Side-chain variation in an antibody Fv directed at a bacterial nucleotidyltransferase domain-containing protein

The target, a bacterial nucleotidyltransferase domain-containing protein, had the sequence: MERLLVQKGGFPSEIRGDIEKIESILIRYGAAKVILYGSLARGDYRADSDIDVCYEGIPDENYFRTVAECLMETQRRVSILDFKSIKGYFKQRILREGKLLYELK

The starting binder, an antibody Fv, had the sequences: VH: QVQLQESGPGLVKPSETLSLTCTVSGFSIGTAQVHWVRQAPGKGLEWLGVILPGGITVYNTPFTSRLTISVDTSKNQFSLKLSSVTAADTAVYYCARYYNRTLDHWGQGTLVTVSS VL: EIVLTQSPDFQSVTPKEKVTITCRASRSVYFNLHWYQQKPDQSPKLLIKHVDDLLSGIPSRFSGSGSGTDFTLTINSLEAEDAATYYCQQDINGPITFGQGTKLEIK

Backbone model:
């Protein structure tokens, strides 16, 4: 399988390390796509900014475990959303401003 | 039919351990989770915790030192133990199925009164 | 901990009226907000999942809206059987929390 590689080199090493941990966990639980959004994706983040990601492909029965593991493996606050549950104007913002971290294909 | 039923003693003495069982049927424990929620008389709903596959537990912060949730998959039973109880632990205790990211089916609840 | 604050705590209502209950989250819960109905001496019943998705068998007079921190449950033409306590609930980041409840009574 070939994956799209998204460059993360523009972030400080702590933030980059946390993004990589979260991405790995999401992929392990079945994500076919992982998208960064929020201040990290826009570039107006601070050192203590949350990591905001959404995914496609993780089965609903894995959701609670996935979020719990992400919280245990990082010291930073994270928001983890299933893209299929995102609606309205917020969905449009993610499509415009989001940065693709991973896509299976 | 999805069914959940709580059972256990209705009266527990202060400082002792409250012990409840939730018996489930109509769904696979492997595809769903059972969460515990309580409701003090005249008050709102308070989430207690859950046991996940692999024996991982997640407890609401005030209860982390007193609460133990376990599962016996061969009996389709979940258990809750709450140690060192006081009158503040008097409540109706529910088990509820967490499926498709919601608490979609609830047991009838069982009242536990903490009194000497 | 994410705190959900409902308004009002209590409302006395007349049948056929439109009733609105609000839920405000202390932090964004995005779309991970659900509504429950609890009639006296009964267990809670899930009405609406993920803000606006009515469960099968729930009357169409119930609807939900909102996102982020501000959410609304609407009963478009109240019926006597809708007298109950209503709770919002979130599950965005681990520990589940509920709003304090809104009790509706029929005048």
């Amino acid at each position: 399988m070939e994956r799209l590689l998204v460059q993360k080199g523009g972030f400080p090493s702590e933030i980059r390390g946390d993004i990589e941990k979260i991405e790995s966990i999401l992929i392990r639980y079945g994500a076919a796509k992982v998208i960064l959004y929020g201040s990290l994706a826009r570039g107006d983040y601070r050192a203590d900014s949350d990591i905001d990601v959404c995914y496609e492909g993780i089965p609903d029965e894995n959701y609670f475990r996935t979020v719990a593991e992400c919280l245990m493996e990082t010291q930073r606050r994270v928001s983890i959303l299933d893209f299929k549950s995102i609606k309205g104007y917020f969905k449009q913002r993610i499509l415009r401003e989001g940065k693709l971290l991973y896509e299976l294909k | 039919q999805v069914q959940l039923q709580e059972s256990g003693p209705g009266l527990v003495k202060p400082s002792e351990t409250l012990s409840l069982t939730c018996t489930v049927s109509g769904f696979s424990i492997g595809t769903a989770q059972v969460h515990w929620v309580r409701q003090a008389p005249g008050k709102g709903l308070e989430w207690l915790g859950v046991i996940l596959p692999g024996g991982i537990t997640v407890y609401n912060t005030p209860f982390t030192s007193r609460l133990t949730i376990s599962v016996d998959t061969s009996k389709n039973q979940f258990s809750l133990k709450l140690s060192s109880v006081t009158a503040a632990d008097t409540a109706v205790y529910y088990c509820a199925r967490y499926y498709n990211r919601t608490l979609d089916h609830w047991g009838q609840g069982t009242l536990v009164t903490v009194s000497s | 901990e994410i705190v959900l604050t409902q308004s009002p705590d209590f409302q006395s209502v007349t049948p056929k009226e439109k009733v609105t209950i609000t839920c405000r989250a202390s932090r964004s819960v995005y779309f991970n907000l659900h509504w429950y109905q609890q009639k006296p001496d009964q267990s809670p019943k899930l009405l609406i999942k993920h803000v606006d998705d009515l469960l099968s068998g729930i009357p169409s007079r119930f609807s939900g809206s909102g996102s982020g921190t501000d959410f609304t449950l609407t009963i478009n033409s109240l019926e006597a059987e809708d007298a109950a306590t209503y709770y919002c609930q979130q599950d965005i980041n681990g520990p589940i929390t509920f709003g304090q409840g809104t009790k509706l009574e029929i005048k």

Binder residues carry the prefix H: or L: for the heavy or light chain and are numbered sequentially along each chain; target residues have no prefix. The site comprised a helical face running from D60 to M72, strand residues including V78 to D82, and a patch formed by S85, I86, K87 and F90. In the starting design, the heavy chain gathered around F64 on the helix, while the light chain covered the strand and the patch.

All structures and binding effects reported here were computed predictions, not measurements. Each trial was made on, and compared with, the best design up to that point, termed the baseline.

1. The variant carrying H:R101K and L:Y30S was predicted to engage the target less strongly than the baseline did. H:R101, in CDR-H3, had rested against D60 and Y63 and hydrogen-bonded to S85, while L:Y30, in CDR-L1, had lain against Y37, S79, L81 and F90. Lysine keeps the charge but lacks arginine's flat guanidinium group, and serine cannot cover the surface of an aromatic ring. Either loss could have mattered, but the variant could not be placed reliably on the target.

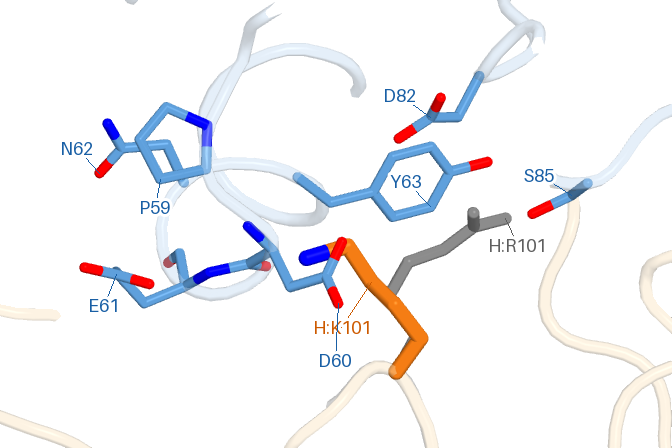
H:R101K near D60, Y63 and S85, with the variant superposed on the baseline pose; the old side chain is gray, the new one orange and target residues blue. Throughout, dashed lines are the polar contacts of just the one model drawn; the text follows the consensus of the predictions, so the two can differ.

2. With H:T31I and L:F31Y, the Fv was modelled as a worse binder than the baseline. H:T31, in CDR-H1, had only grazed E61, whereas L:F31, in CDR-L1, had nestled against I86, K87 and F90. A tyrosine hydroxyl may have been costly to bury among these largely nonpolar surfaces. No dependable pose was obtained, however, and the isoleucine may also have contributed.

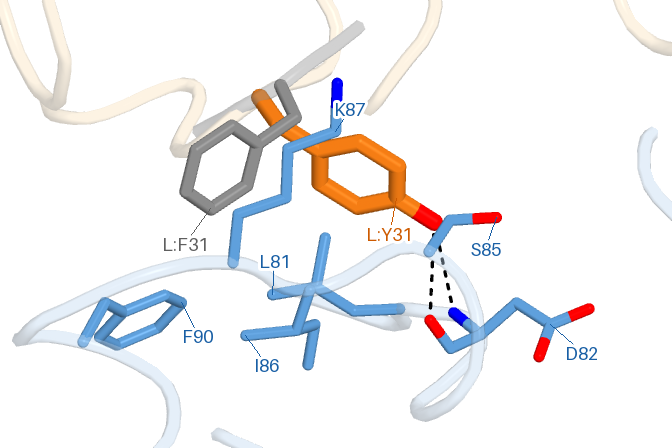
L:F31Y beside target residues I86, K87 and F90.

3. Once H:R101K and L:R27Q were introduced, the binder was predicted to hold the target more loosely. L:R27, in CDR-L1, had sat near the likewise positive R77, so a neutral glutamine might have relieved some repulsion. Any such relief was apparently outweighed, perhaps by disturbance of the H:R101 contacts with D60, Y63 and S85. The new contacts were uncertain, and H:R101K was never tested alone.

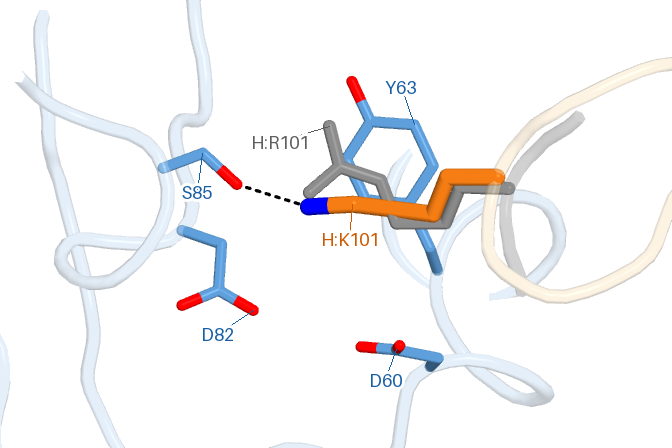
H:R101K with target residues D60, Y63, D82 and S85.

4. The L:D52I variant was expected to show weaker binding than the baseline. L:D52, in CDR-L2, had formed a salt bridge with K87, which an uncharged isoleucine cannot make. Although the variant's placement was unresolved, the simplest inference was that K87 is better served by a carboxylate than by added hydrophobic surface.

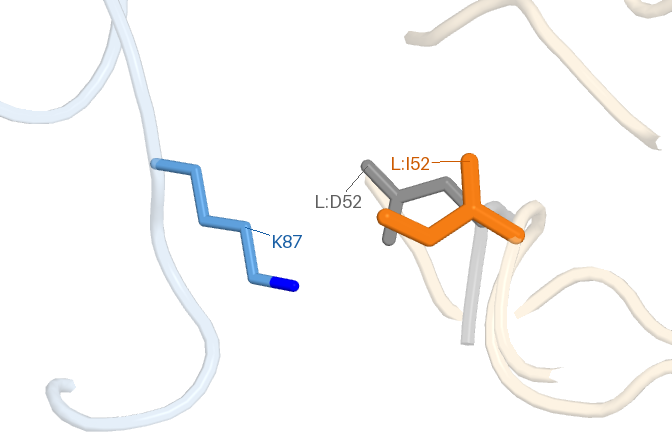
L:D52I beside target residue K87.

5. For binding to the target, H:L52I was computed to be detrimental. H:L52, in CDR-H2, had leaned on F64 and R65. Isoleucine matches leucine in size and is similarly hydrophobic, but it branches closer to the backbone. The position therefore seemed sensitive to shape, although there was no trustworthy model of the new contacts.

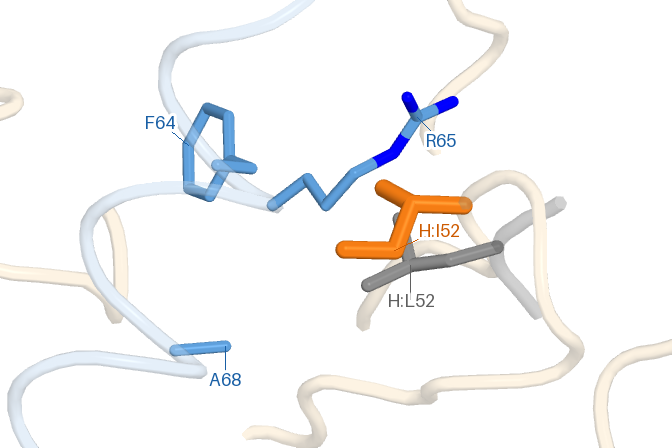
H:L52I with target residues F64, R65 and A68.

6. Introduced together, H:L52F and H:I56F were a large improvement for predicted binding. Within CDR-H2, H:F52 retained the leucine's contacts with F64 and R65. H:I56 had merely brushed R65, whereas H:F56 lay across R65, E69 and M72. An aromatic face suits methionine and the long side chains of arginine and glutamate, so wider coverage of the helix plausibly helped, though neither edit was isolated. A backbone hydrogen bond between L:I92 and Y63 was lost. Both edits entered the baseline.

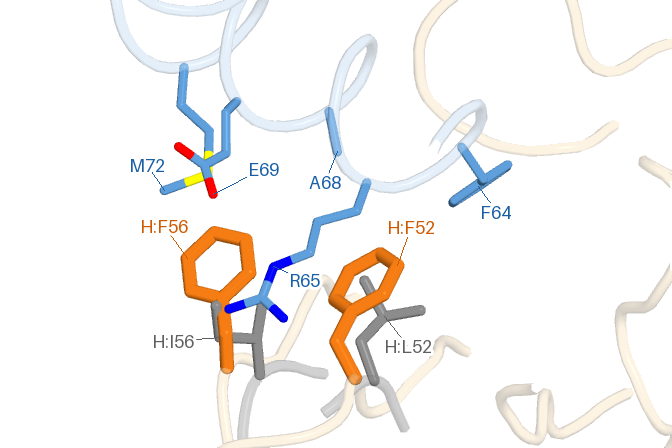
H:L52F and H:I56F with target residues F64, R65, A68, E69 and M72.

7. The H:G30S variant was predicted to engage the target more strongly than the baseline did. Neither residue at this CDR-H1 position made a persistent contact with the target, so the contacts did not explain the gain. Serine allows fewer backbone conformations than glycine and may have steadied the loop. The edit was carried forward.

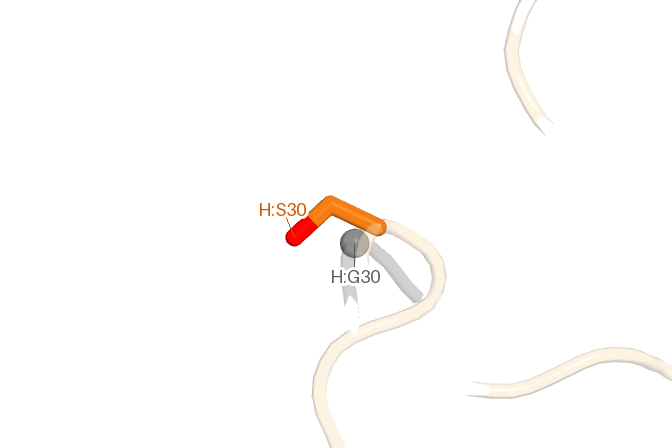
H:G30S, with no target residue near enough to be drawn.

8. The variant combining H:F56V and H:Y98G was, by prediction, a far worse binder than the baseline. H:F56 had covered R65, E69 and M72, and H:Y98, in CDR-H3, had flanked F64. Valine has a much shorter reach and glycine has no side chain, so packing was probably lost at both places on the helix. The variant gave no reliable pose, and the two effects could not be separated.

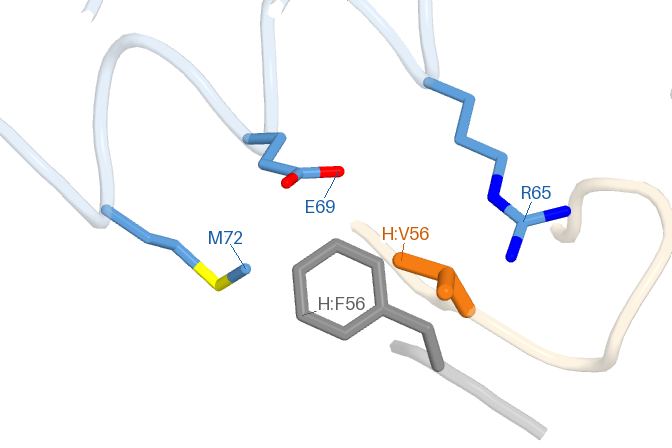
H:F56V with target residues R65, E69 and M72.

9. With H:F52R and L:H50N in place, the Fv was modelled as binding far more loosely. H:F52 had contacted F64 and R65, and L:H50, in CDR-L2, had made a backbone hydrogen bond with K87. Arginine would replace a nonpolar ring with a positive charge near R65, a plausible source of repulsion. This remained conjecture, since the bound arrangement was uncertain and the asparagine may have had a cost of its own.

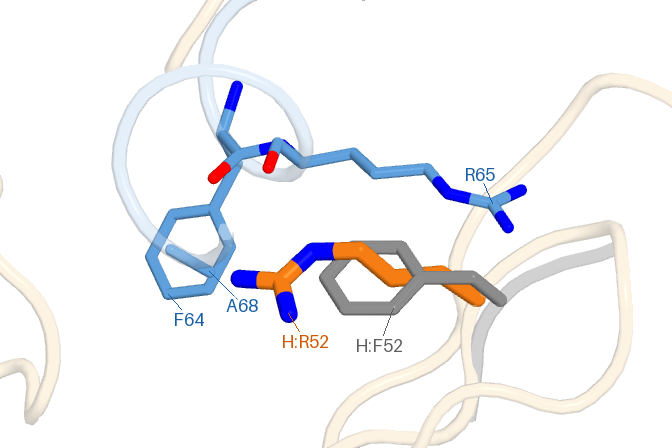
H:F52R near F64, R65 and A68, with the variant superposed on the baseline pose.

10. The H:N100D variant was expected to bind much more weakly than the baseline. H:N100, in CDR-H3, had made only glancing contact with D60, and aspartate placed a negative charge next to that carboxylate. Because the two side chains are nearly identical in shape, electrostatic repulsion was the likely cause. New packing between L:I92 and L81 did not compensate.

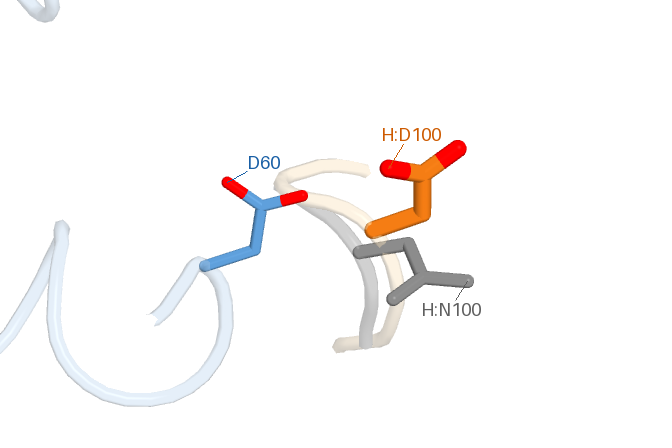
H:N100D beside target residue D60.

11. The pair L:F31V and L:G94E was computed to be strongly detrimental to binding. L:F31 had spanned I86, K87 and F90, whereas valine reached only S85. In CDR-L3, L:E94 pressed against F64 and L71, which glycine had scarcely met. Elsewhere, the L:H50 backbone hydrogen bond with K87 disappeared, while L:Y30 gained a hydrogen bond to the target's D52, and L:I92 and L:N93 gained packing on L81 and L71, respectively. These additions were presumably outweighed by the missing ring, by a carboxylate set against nonpolar side chains, or by both.

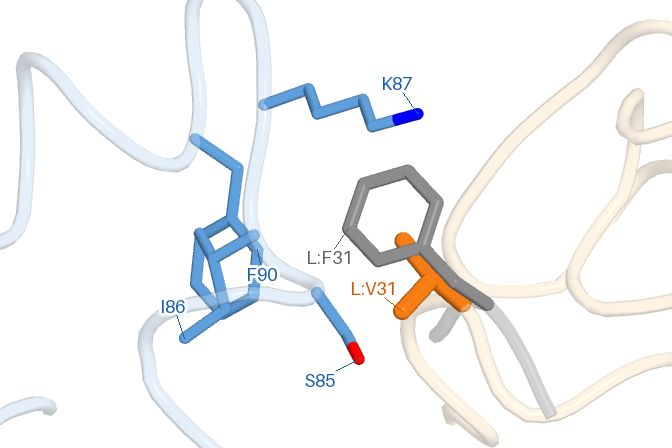
L:F31V with target residues S85, I86, K87 and F90.

12. Introduced into the baseline, L:F31L and L:I92A were a large setback for predicted binding. Leucine kept the hydrophobicity of L:F31 but not the flat ring that had met I86, K87 and F90. L:I92, in CDR-L3, had lightly touched Y63, V67, I80 and L81, and alanine may have left a gap there. No dependable structure emerged. Tyrosine, valine and leucine at L:31 had each appeared in a poorer variant, which suggested a preference for phenylalanine, although each came with a second edit.

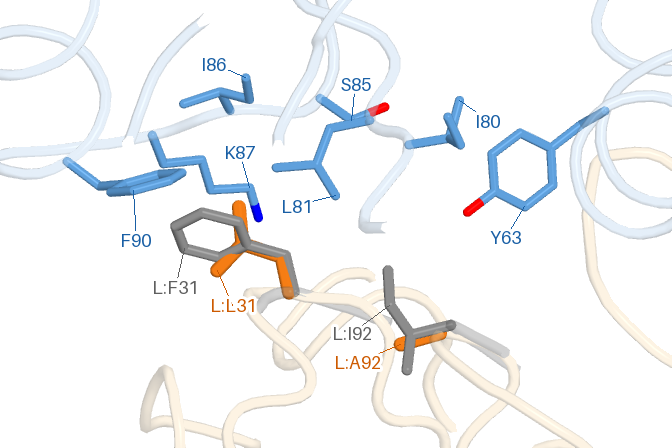
L:F31L and L:I92A near Y63, L81, I86, K87 and F90, with the variant superposed on the baseline pose.

13. The H:V58Y variant engaged the target more strongly than the baseline did, according to the prediction. In that baseline, H:V58 of CDR-H2 had only skimmed A68. Tyrosine packed against F64, A68 and M72, and L:N93 gained contact with L71. The three residues under the tyrosine lie on successive helical turns, forming a nonpolar stripe that the longer aromatic side chain probably covered better. The edit was retained.

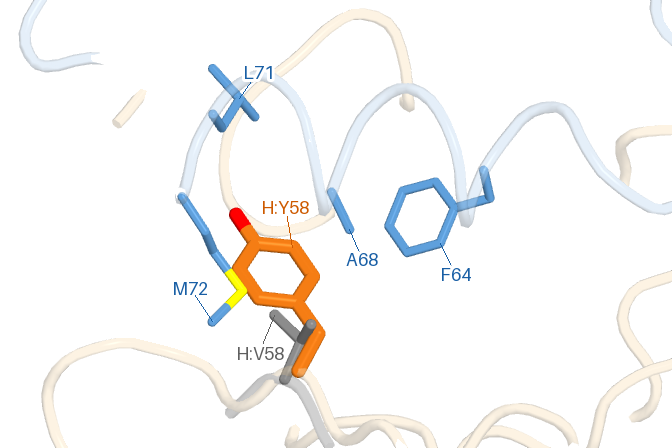
H:V58Y with target residues F64, A68, L71 and M72.

14. The variant with H:F52T and L:I96R was modelled as a far worse binder than the baseline. H:F52 had lain against F64, R65 and A68, and L:I96, in CDR-L3, had also contacted F64. The variant took a different pose, in which H:T52 met M72, while L:R96 formed a salt bridge with E73 but approached the like-charged K21. Exchanging two nonpolar partners of F64 for polar ones probably made the original arrangement unfavorable, and the new salt bridge did not make up for it.

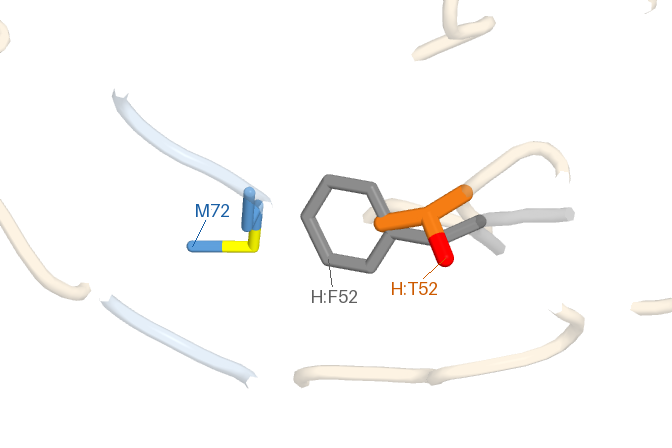
H:F52T near target residue M72, with the baseline binder superposed on the variant's pose.

15. Once L:G94A and L:I96M were made, the Fv was predicted to bind more tightly. L:A94 kept the glycine's faint contacts with F64 and L71 and added an equally faint one with V67. L:M96 packed against F64, as isoleucine had, while H:Y58 ceased to do so. These modest changes did not clearly explain the gain, although an added methyl group and a flexible methionine may have fitted the nonpolar surface better. Both edits joined the baseline.

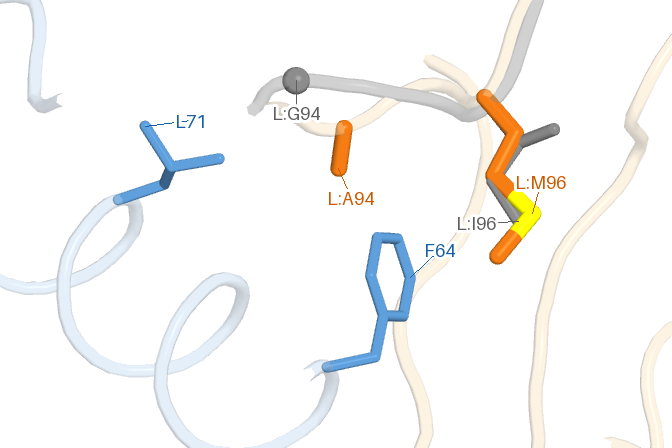
L:G94A and L:I96M with target residues F64 and L71.

16. The H:R101N variant was expected to show far weaker binding than the baseline. Arginine had extended across D60 and Y63 and hydrogen-bonded to S85. Asparagine still packed against D60 and formed a hydrogen bond to its backbone, but it lost Y63 and S85, and the pose shifted. Together with the lysine variants, this suggested that the position needed both arginine's reach and its guanidinium group. The baseline was left unchanged.

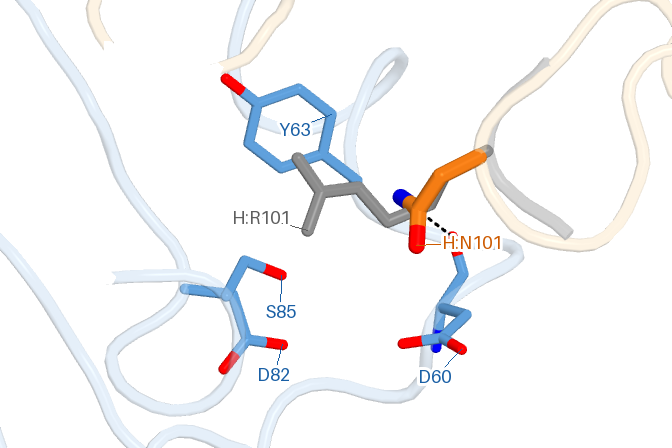
H:R101N with target residues D60, Y63, D82 and S85.

The best design overall was that of trial 15, which carried H:G30S, H:L52F, H:I56F, H:V58Y, L:G94A and L:I96M and was predicted to bind far better than the starting design.

Its sequences were: VH: QVQLQESGPGLVKPSETLSLTCTVSGFSISTAQVHWVRQAPGKGLEWLGVIFPGGFTYYNTPFTSRLTISVDTSKNQFSLKLSSVTAADTAVYYCARYYNRTLDHWGQGTLVTVSS VL: EIVLTQSPDFQSVTPKEKVTITCRASRSVYFNLHWYQQKPDQSPKLLIKHVDDLLSGIPSRFSGSGSGTDFTLTINSLEAEDAATYYCQQDINAPMTFGQGTKLEIK

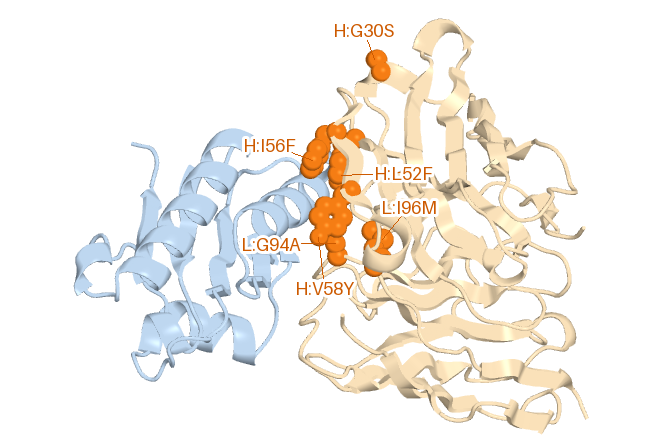
The whole final complex, with the target pale blue, the binder pale orange and side chains that differ from the start shown as orange spheres.

Overall, the predictions favored broad aromatic coverage of the helix from F64 to M72, supplied by H:F52, H:F56 and H:Y58. F64 was the center of the interface, surrounded by H:H35, H:W47, H:F52, H:Y98, L:D91 and L:M96. Beside it, a small residue at L:94 and a flexible nonpolar one at L:96 were favored as a pair, and away from the contacts serine was preferred to glycine at H:30. The better designs also kept arginine at H:101 to span D60, Y63 and S85, a carboxylate at L:52 for K87, and a neutral residue at H:100 next to D60. On the evidence of paired edits only, they favored L:Y30 against Y37, L81 and F90, and L:F31 against I86 and K87. The changes to avoid, by these predictions, were shrinking the aromatic side chains, branching near the backbone at H:52, placing a negative charge beside D60, and introducing charge at H:52, L:94 or L:96, where the binder faced F64.